# Nanobody design against an ImmA/IrrE family metallo-endopeptidase

The target is an ImmA/IrrE family metallo-endopeptidase from Coriobacteriales, possibly a single domain of it.

Target sequence: MDTHDYGVEVPPKSRMDLTKDAHAVHRLVGYKGDKPFPIVDFFEFVLPLLYDDFDSEIVSTSDLGDKFGETYPDRHLIRLREEVYDGAVDGDPFSRMTIAHEVGHLLEHEGVPRALARNAASKSIPAYKSSEWQANAFAGALLMPASKILDLTPDEVSESFQVTKTAARTQCAAIAKGEKWCRALRL

Starting nanobody (numbered sequentially, not by an antibody scheme): EVQLVESGGGVVQPGGSLRLSCAASGSISDADVLAWYRQAPGKQRELVALILSGGITASADSVKGRFTISRVNAKDTVYLQMNSLRPEDTALYYCYMVKRTAESRREYWGQGTLVTVSS

Here is the predicted structure of the unmutated complex.
Amino acid sequence: MDTHDYGVEVPPKSRMDLTKDAHAVHRLVGYKGDKPFPIVDFFEFVLPLLYDDFDSEIVSTSDLGDKFGETYPDRHLIRLREEVYDGAVDGDPFSRMTIAHEVGHLLEHEGVPRALARNAASKSIPAYKSSEWQANAFAGALLMPASKILDLTPDEVSESFQVTKTAARTQCAAIAKGEKWCRALRL
Amino acid sequence: EVQLVESGGGVVQPGGSLRLSCAASGSISDADVLAWYRQAPGKQRELVALILSGGITASADSVKGRFTISRVNAKDTVYLQMNSLRPEDTALYYCYMVKRTAESRREYWGQGTLVTVSS
Repeated sequence: MDTHDYGVEVPPKSRMDLTKDAHAVHRLVGYKGDKPFPIVDFFEFVLPLLYDDFDSEIVSTSDLGDKFGETYPDRHLIRLREEVYDGAVDGDPFSRMTIAHEVGHLLEHEGVPRALARNAASKSIPAYKSSEWQANAFAGALLMPASKILDLTPDEVSESFQVTKTAARTQCAAIAKGEKWCRALRL
Repeated sequence: EVQLVESGGGVVQPGGSLRLSCAASGSISDADVLAWYRQAPGKQRELVALILSGGITASADSVKGRFTISRVNAKDTVYLQMNSLRPEDTALYYCYMVKRTAESRREYWGQGTLVTVSS
């Protein structure tokens, strides 16, 4: 079992909460869901408008150890491997999801209490309190607009929004469970 | 090589309006980023407003609700409508464009147009 998937403990958020947060970003920037979300340009140009002190670092492949990216939410800093940045520019689904995941940490995990963070050493973190689960759920909702994918298969979602097939299957399954409120979301 | 030429700058009173234009010598329809930056005397250049592919727009908090970026692809022109101008908006305003391919990133800057807001 890969232990880096547990992350740290954070205040609880449901998939609906994270989806609403992702769709708020869509509304803020006028994203219509008719093309893949421009995650690289959002990361590079929009985040600095949202945070006056936003900083990013594109580092060599070896500088992050086994991580593809990392986020310091209270410093408004995102670090990415060069291969992740370059891959996302080229449309690589994994790289695009990785950047969206780190954006999720930036937007959702500022001000996490130290006491909750210490509890993250435990492998028994419920999903709705897991930082990694929350960042993944946010990333999925950001890149795969709920109202635009309701009638698509996972393969169609993967192709249309340039996300991994695994992420598309997960998002389609989650959306199917919440179809009524997903259709009501504005985009 | 694509060139960007700004126009529409000038002197205006507080509360006034100006519309900046940026004419490109080539197509803007395939641009990944179109933006306006500004640089006040003694300060670093700052992003003011942008348009990304897919119709995404954003602007700095200091100009939100007052400045609107737009584009007309048929004219290869980017605009910045500036309303309710304030003295702190005084700056040299630059048009900016990015075009990316898998192999390269091309950035284009205009020469700037001066906006002065004073009584």

All structures here are computed, so every effect on binding is a prediction rather than a measurement.

## CDR2, CDR3 and the helical face

Round 1 compares L52N+R100E with the starting design, and predicted binding favors the starting design. There, the binder's CDR2 residue Leu52 rests against target Asp41, while Arg100 in CDR3 forms salt bridges with target Asp41 and Glu44 and leans on Val89. The variant has no reliable pose. Putting a carboxylate beside acidic residues is a plausible cause, but the polar Asn52 could also contribute.

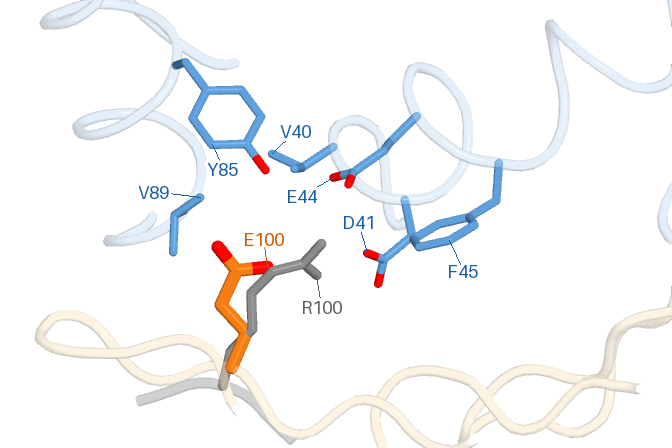
R100E, laid onto the earlier pose near target Asp41, Glu44 and Val89, with the old side chain gray, the new one orange and target residues blue. The close-ups each come from a single predicted structure, whose polar contacts are dashed; the text follows the consensus of the predictions, so the two can differ.

Round 2 is Y96I, which is predicted to harm binding. The binder's Tyr96, at the base of CDR3, packs against target Phe45, and with isoleucine the model cannot place the binder with confidence. A shorter, branched side chain probably cannot replace the broad surface of the ring.

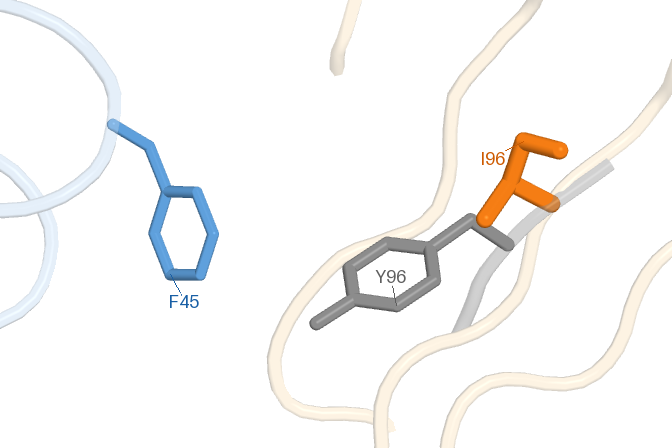
Y96I beside target Phe45.

Round 3 tries A58L, and our model suggests it hinders recognition of the target. Ala58 in the binder's CDR2 sits against target Val46, whereas the leucine variant has no dependable pose. Although leucine suits a nonpolar neighbor chemically, the likely problem is a lack of room.

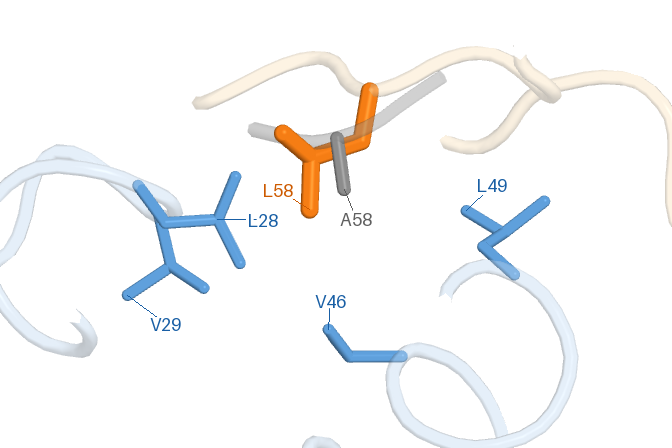
A58L among target Leu28, Val29, Val46 and Leu49.

As for D32Y+I56Y in round 4, the binder ends up binding worse in the prediction. The binder's Asp32, in CDR1, lies close to the like charge of target Asp41, and its Ile56, in CDR2, nestles against target Val29, Tyr31, Phe37 and Pro38. Removing the repulsion sounds helpful, yet no convincing complex emerges. Either tyrosine could be too bulky, and this pairing cannot tell us which.

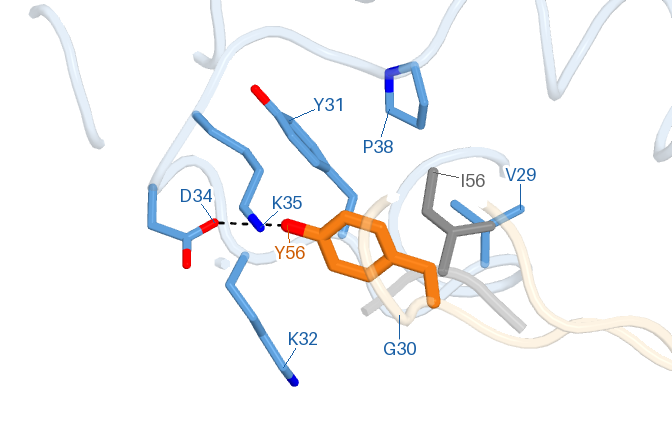
I56Y near target Val29, Tyr31 and Pro38.

In round 5, T101H+R105Y leaves the binder's modeled hold on the target looser. In the binder's CDR3, Thr101 only grazes target Val89, but Arg105 makes a salt bridge to target Glu44 and a hydrogen bond to Tyr85. The variant's placement is uncertain. Losing the arginine's charge is the more obvious suspect, though the histidine may share the blame. The starting design is still the current lead.

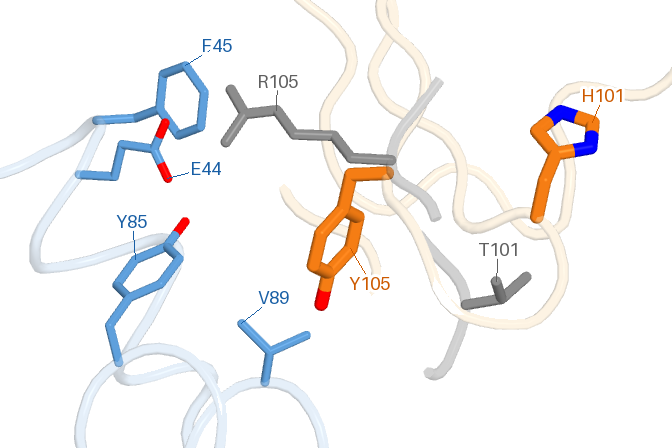
R105Y and T101H, laid onto the earlier pose near target Glu44, Phe45, Tyr85 and Val89.

## The CDR2 loop

Round 6 is G55D, and what happens to predicted binding is that it goes up sharply. The binder's Gly55 only brushes target Val29, and Asp55 makes no persistent contact with the target at all. Elsewhere, binder Leu50 loses its packing against target Leu49. These contacts do not explain the gain. Aspartate might steady the shape of the loop, but that is a guess. G55D is carried forward in the current lead.

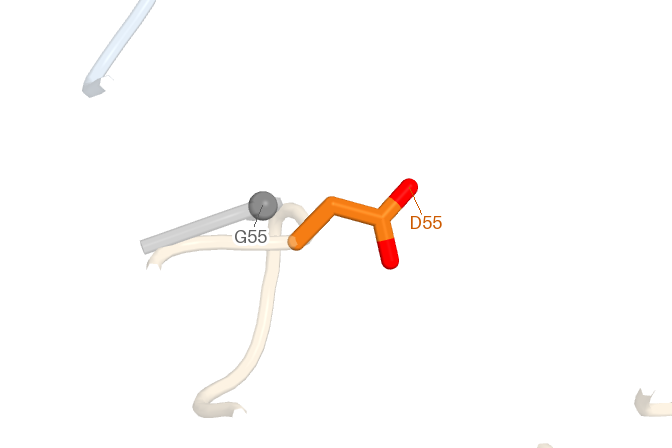
G55D, with no target residue close enough to be drawn.

Round 7 sets L52M against the current lead, and the predicted advantage goes to the variant. The binder's Leu52 touches target Pro38 and Asp41, and Met52 keeps those while reaching Val29 and Val46. Its longer, flexible side chain seems to fill this largely nonpolar patch better.

Other binder residues adjust too. Leu50 now meets target Val46, Val98 meets Phe45, and Arg100 gains a hydrogen bond to Tyr85, while Ile56 loses touch with Phe37. L52M joins the current lead.

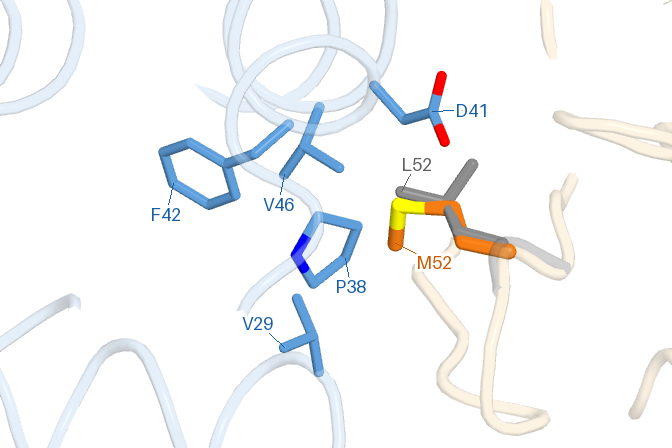
L52M among target Val29, Pro38, Asp41, Phe42 and Val46.

## The acidic patch and its nonpolar neighbors

Round 8 brings I56R+R100I, which is computed to be very harmful to binding. The binder's Ile56 lies against target Val29, Tyr31 and Pro38, while its Arg100 engages Asp41, Glu44, Tyr85 and Val89. The variant yields no trustworthy pose. It puts a charge on a nonpolar patch and a hydrocarbon on an acidic one, and either mismatch could account for the loss.

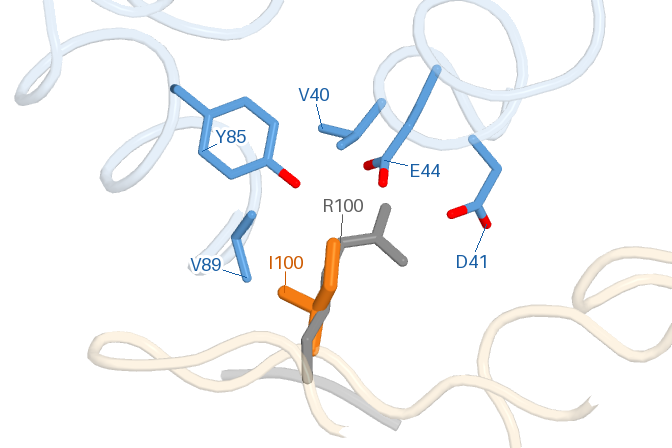
R100I, laid onto the earlier pose near target Asp41, Glu44, Tyr85 and Val89.

Round 9 tries L50E, which our model suggests impairs recognition. Leu50 in the binder's CDR2 packs against target Phe45 and Val46. Glu50 still touches Phe45 and forms a hydrogen bond to the backbone of Val46, but binder Met52 loses target Val29, and binder Ala102 loses a backbone hydrogen bond to target Asp90. The new bond probably does not repay the cost of pressing a carboxylate against a greasy surface.

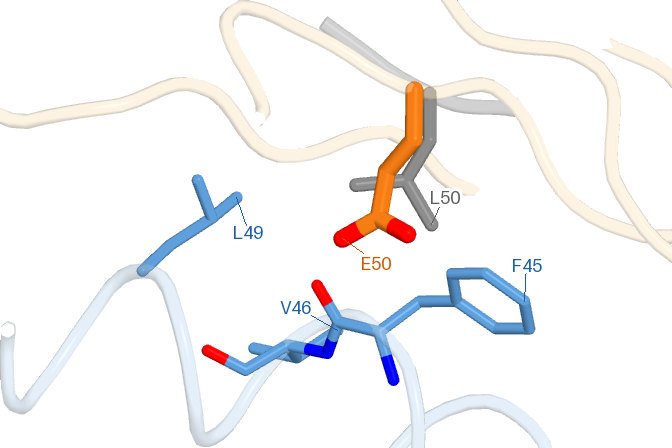
L50E beside target Phe45, Val46 and Leu49.

With R100Q in round 10, the binder ends up with far worse predicted binding. The salt bridges from the binder's Arg100 to target Asp41 and Glu44 are no longer possible, and the model finds no secure pose. This replacement is made alone, so it shows that the arginine itself matters. Glutamine can donate hydrogen bonds, but it is shorter and neutral, which suggests that polarity is not enough here.

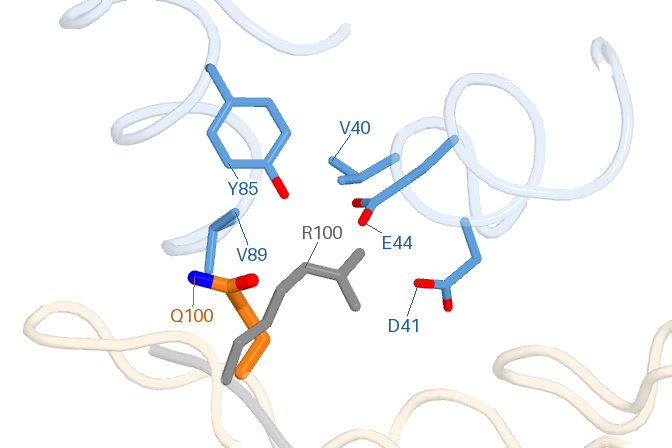
R100Q, laid onto the earlier pose near target Asp41, Glu44, Tyr85 and Val89.

In round 11, T57K+R100H leaves the predicted grip much looser than that of the current lead. The binder's Thr57, in CDR2, makes a backbone-to-backbone hydrogen bond with target Val29, which lysine could in principle keep. Histidine, short and mostly uncharged at neutral pH, is a poor stand-in for the binder's Arg100 at target Asp41 and Glu44. The variant cannot be placed reliably. Given round 10, losing the arginine may be explanation enough, so we learn little about Lys57.

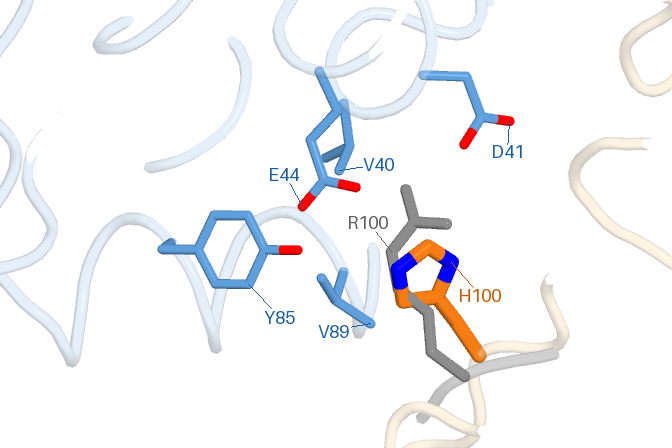
R100H near target Asp41, Glu44, Tyr85 and Val89.

Round 12 is I56L+V98L, and with this pair computed binding goes up. The binder's Leu56 touches target Val29, Tyr31 and Pro38, just as isoleucine does, and its Leu98, in CDR3, keeps valine's contact with target Phe45. Meanwhile, binder Asp32 no longer sits close to target Asp41, though Leu50 loses target Val46 and Arg100 loses its hydrogen bond to target Tyr85.

A snugger nonpolar fit or reduced repulsion could explain the gain, but neither replacement can claim it alone. Both enter the current lead.

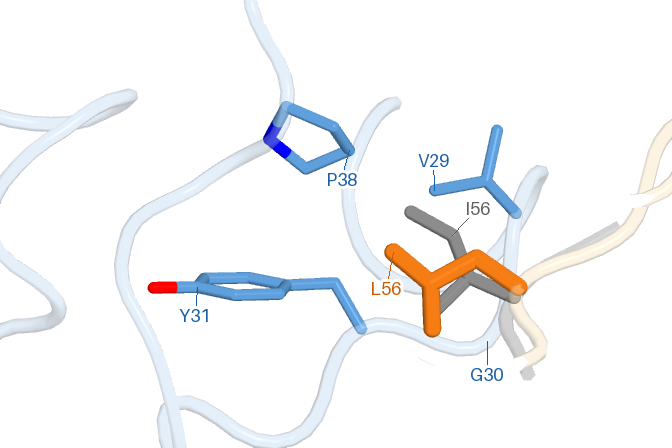
I56L near target Val29, Gly30, Tyr31 and Pro38.

Round 13 pits R100D against the current lead, and the prediction favors the lead. In place of arginine's salt bridges and its packing on target Val89, the binder's Asp100 holds a negative charge near target Glu44. Binder Asp32 is also back beside target Asp41, and binder Ala102 loses contact with target Asp86.

Lost attraction and added repulsion are the likely causes. The drop is milder than with glutamine, but that comparison used an earlier lead, so it does not show that the site prefers an acid.

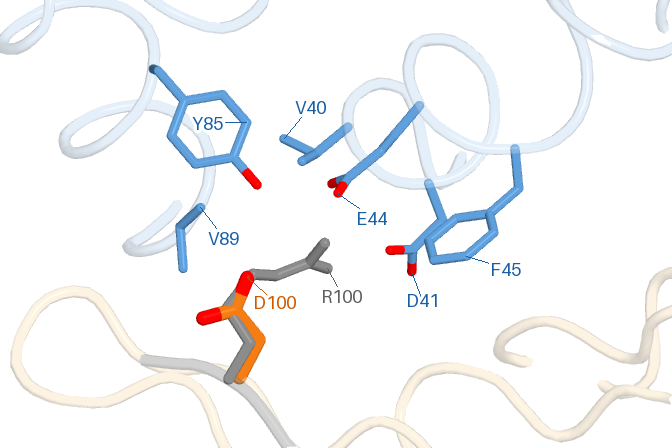
R100D near target Asp41, Glu44, Tyr85 and Val89.

## The rim of the interface

Round 14 tests S53A+T101S, which is predicted to be inconsequential for binding. Ser53 in the binder's CDR2 skims target Pro38 and Asp41, and Ala53 makes a backbone hydrogen bond to Asp41. The binder's Ser101 grazes target Val89 as lightly as threonine does. Both positions seem to tolerate these small side chains, and the added hydrogen bond brings no evident net gain. The pair is not kept.

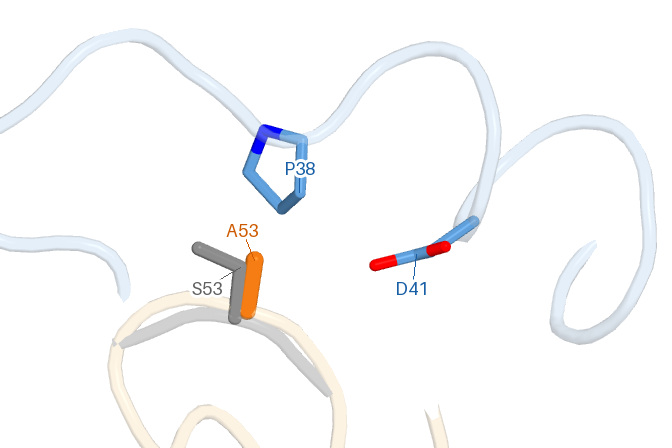
S53A beside target Pro38 and Asp41.

Round 15 combines S53I+R100S, and our model suggests that recognition suffers badly. The binder's Ser53 has only glancing contact with target Pro38 and Asp41, whereas its Arg100 pairs with Asp41 and Glu44. The variant has no credible pose. Serine offers neither arginine's reach nor its charge, which fits the other losses at position 100. Any crowding from Ile53 cannot be separated from that effect.

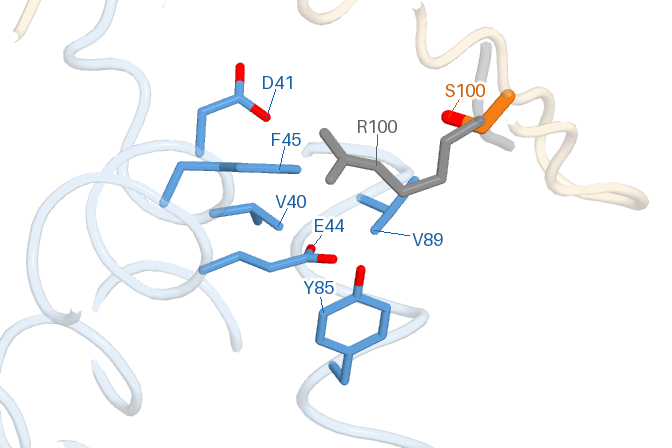
R100S, laid onto the earlier pose near target Asp41, Glu44, Tyr85 and Val89.

As for A102V in round 16, the binder is expected to bind about as well as before. Ala102 in the binder's CDR3 touches target Asp86, and Val102 extends that packing to Val89 and Asp90. Binder Glu103 also stops sitting near the like charge of target Asp90. The contacts look better without improving the outcome, perhaps because this partly acidic edge offers little reward for extra nonpolar surface. The current lead keeps alanine.

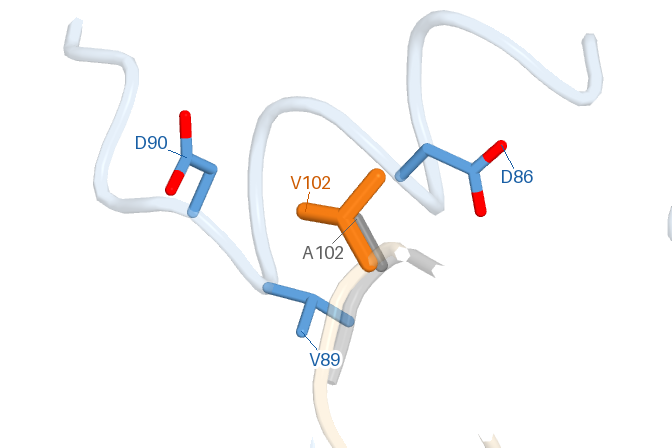
A102V near target Asp86, Val89 and Asp90.

In round 17, L56V leaves the modeled hold essentially as it was. The binder's Val56 reaches the same target residues as leucine: Val29, Tyr31 and Pro38. Binder Arg100 regains its hydrogen bond to target Tyr85, but Met52 loses target Val29, and Asp32 again approaches target Asp41. These shifts may cancel out, and the patch appears to accept aliphatic side chains of somewhat different sizes. Leu56 stays.

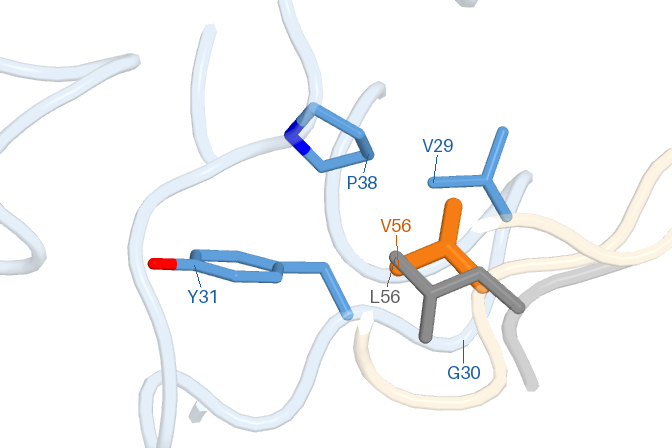
L56V near target Val29, Gly30, Tyr31 and Pro38.

## What the target wants from a binder

The best design overall comes from round 12 and carries L52M+G55D+I56L+V98L. Its interface is modeled with confidence, and its predicted binding is far better than that of the starting design.

Final sequence: EVQLVESGGGVVQPGGSLRLSCAASGSISDADVLAWYRQAPGKQRELVALIMSGDLTASADSVKGRFTISRVNAKDTVYLQMNSLRPEDTALYYCYMLKRTAESRREYWGQGTLVTVSS

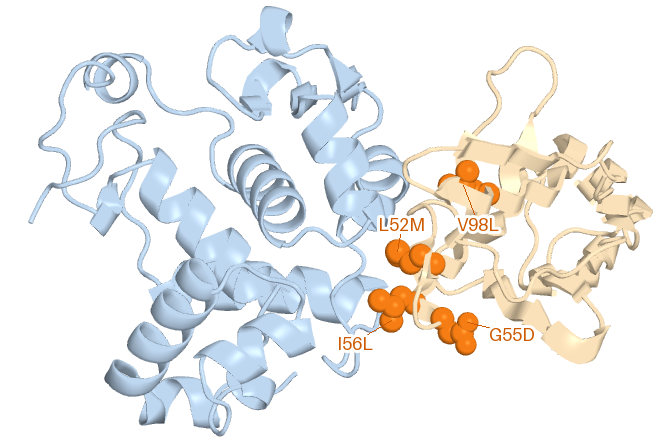
The final complex, with the target pale blue, the binder pale orange and side chains that differ from the start shown as orange spheres.

The predictions favor a long, positively charged side chain facing target Asp41 and Glu44. The binder's Arg100 is the clearest requirement, since every variant lacking it fares worse. Binder Arg105 also pairs with Glu44 and looks worth keeping, although it is only replaced as part of a pair.

They also favor well-fitted nonpolar packing. Target Phe45 is covered by the binder's Val33, framework Leu47, Leu50, Tyr96 and Leu98, with tyrosine preferred to isoleucine at 96. Around target Val29, Pro38 and Val46, the binder does well with flexible methionine at 52, an aliphatic residue at 56 and small alanine at 58, alongside the backbone hydrogen bond from Thr57 to target Val29. Binder Asp55 gives the largest predicted gain despite having no steady contact with the target.

The predictions argue against neutral or acidic replacements at binder position 100, glutamate at 50 and extra bulk at 58. Tyrosine and arginine at 56 are suspect, though each appears only with another replacement. Conservative changes at binder positions 53, 101 and 102 make little computed difference, even when they add contacts.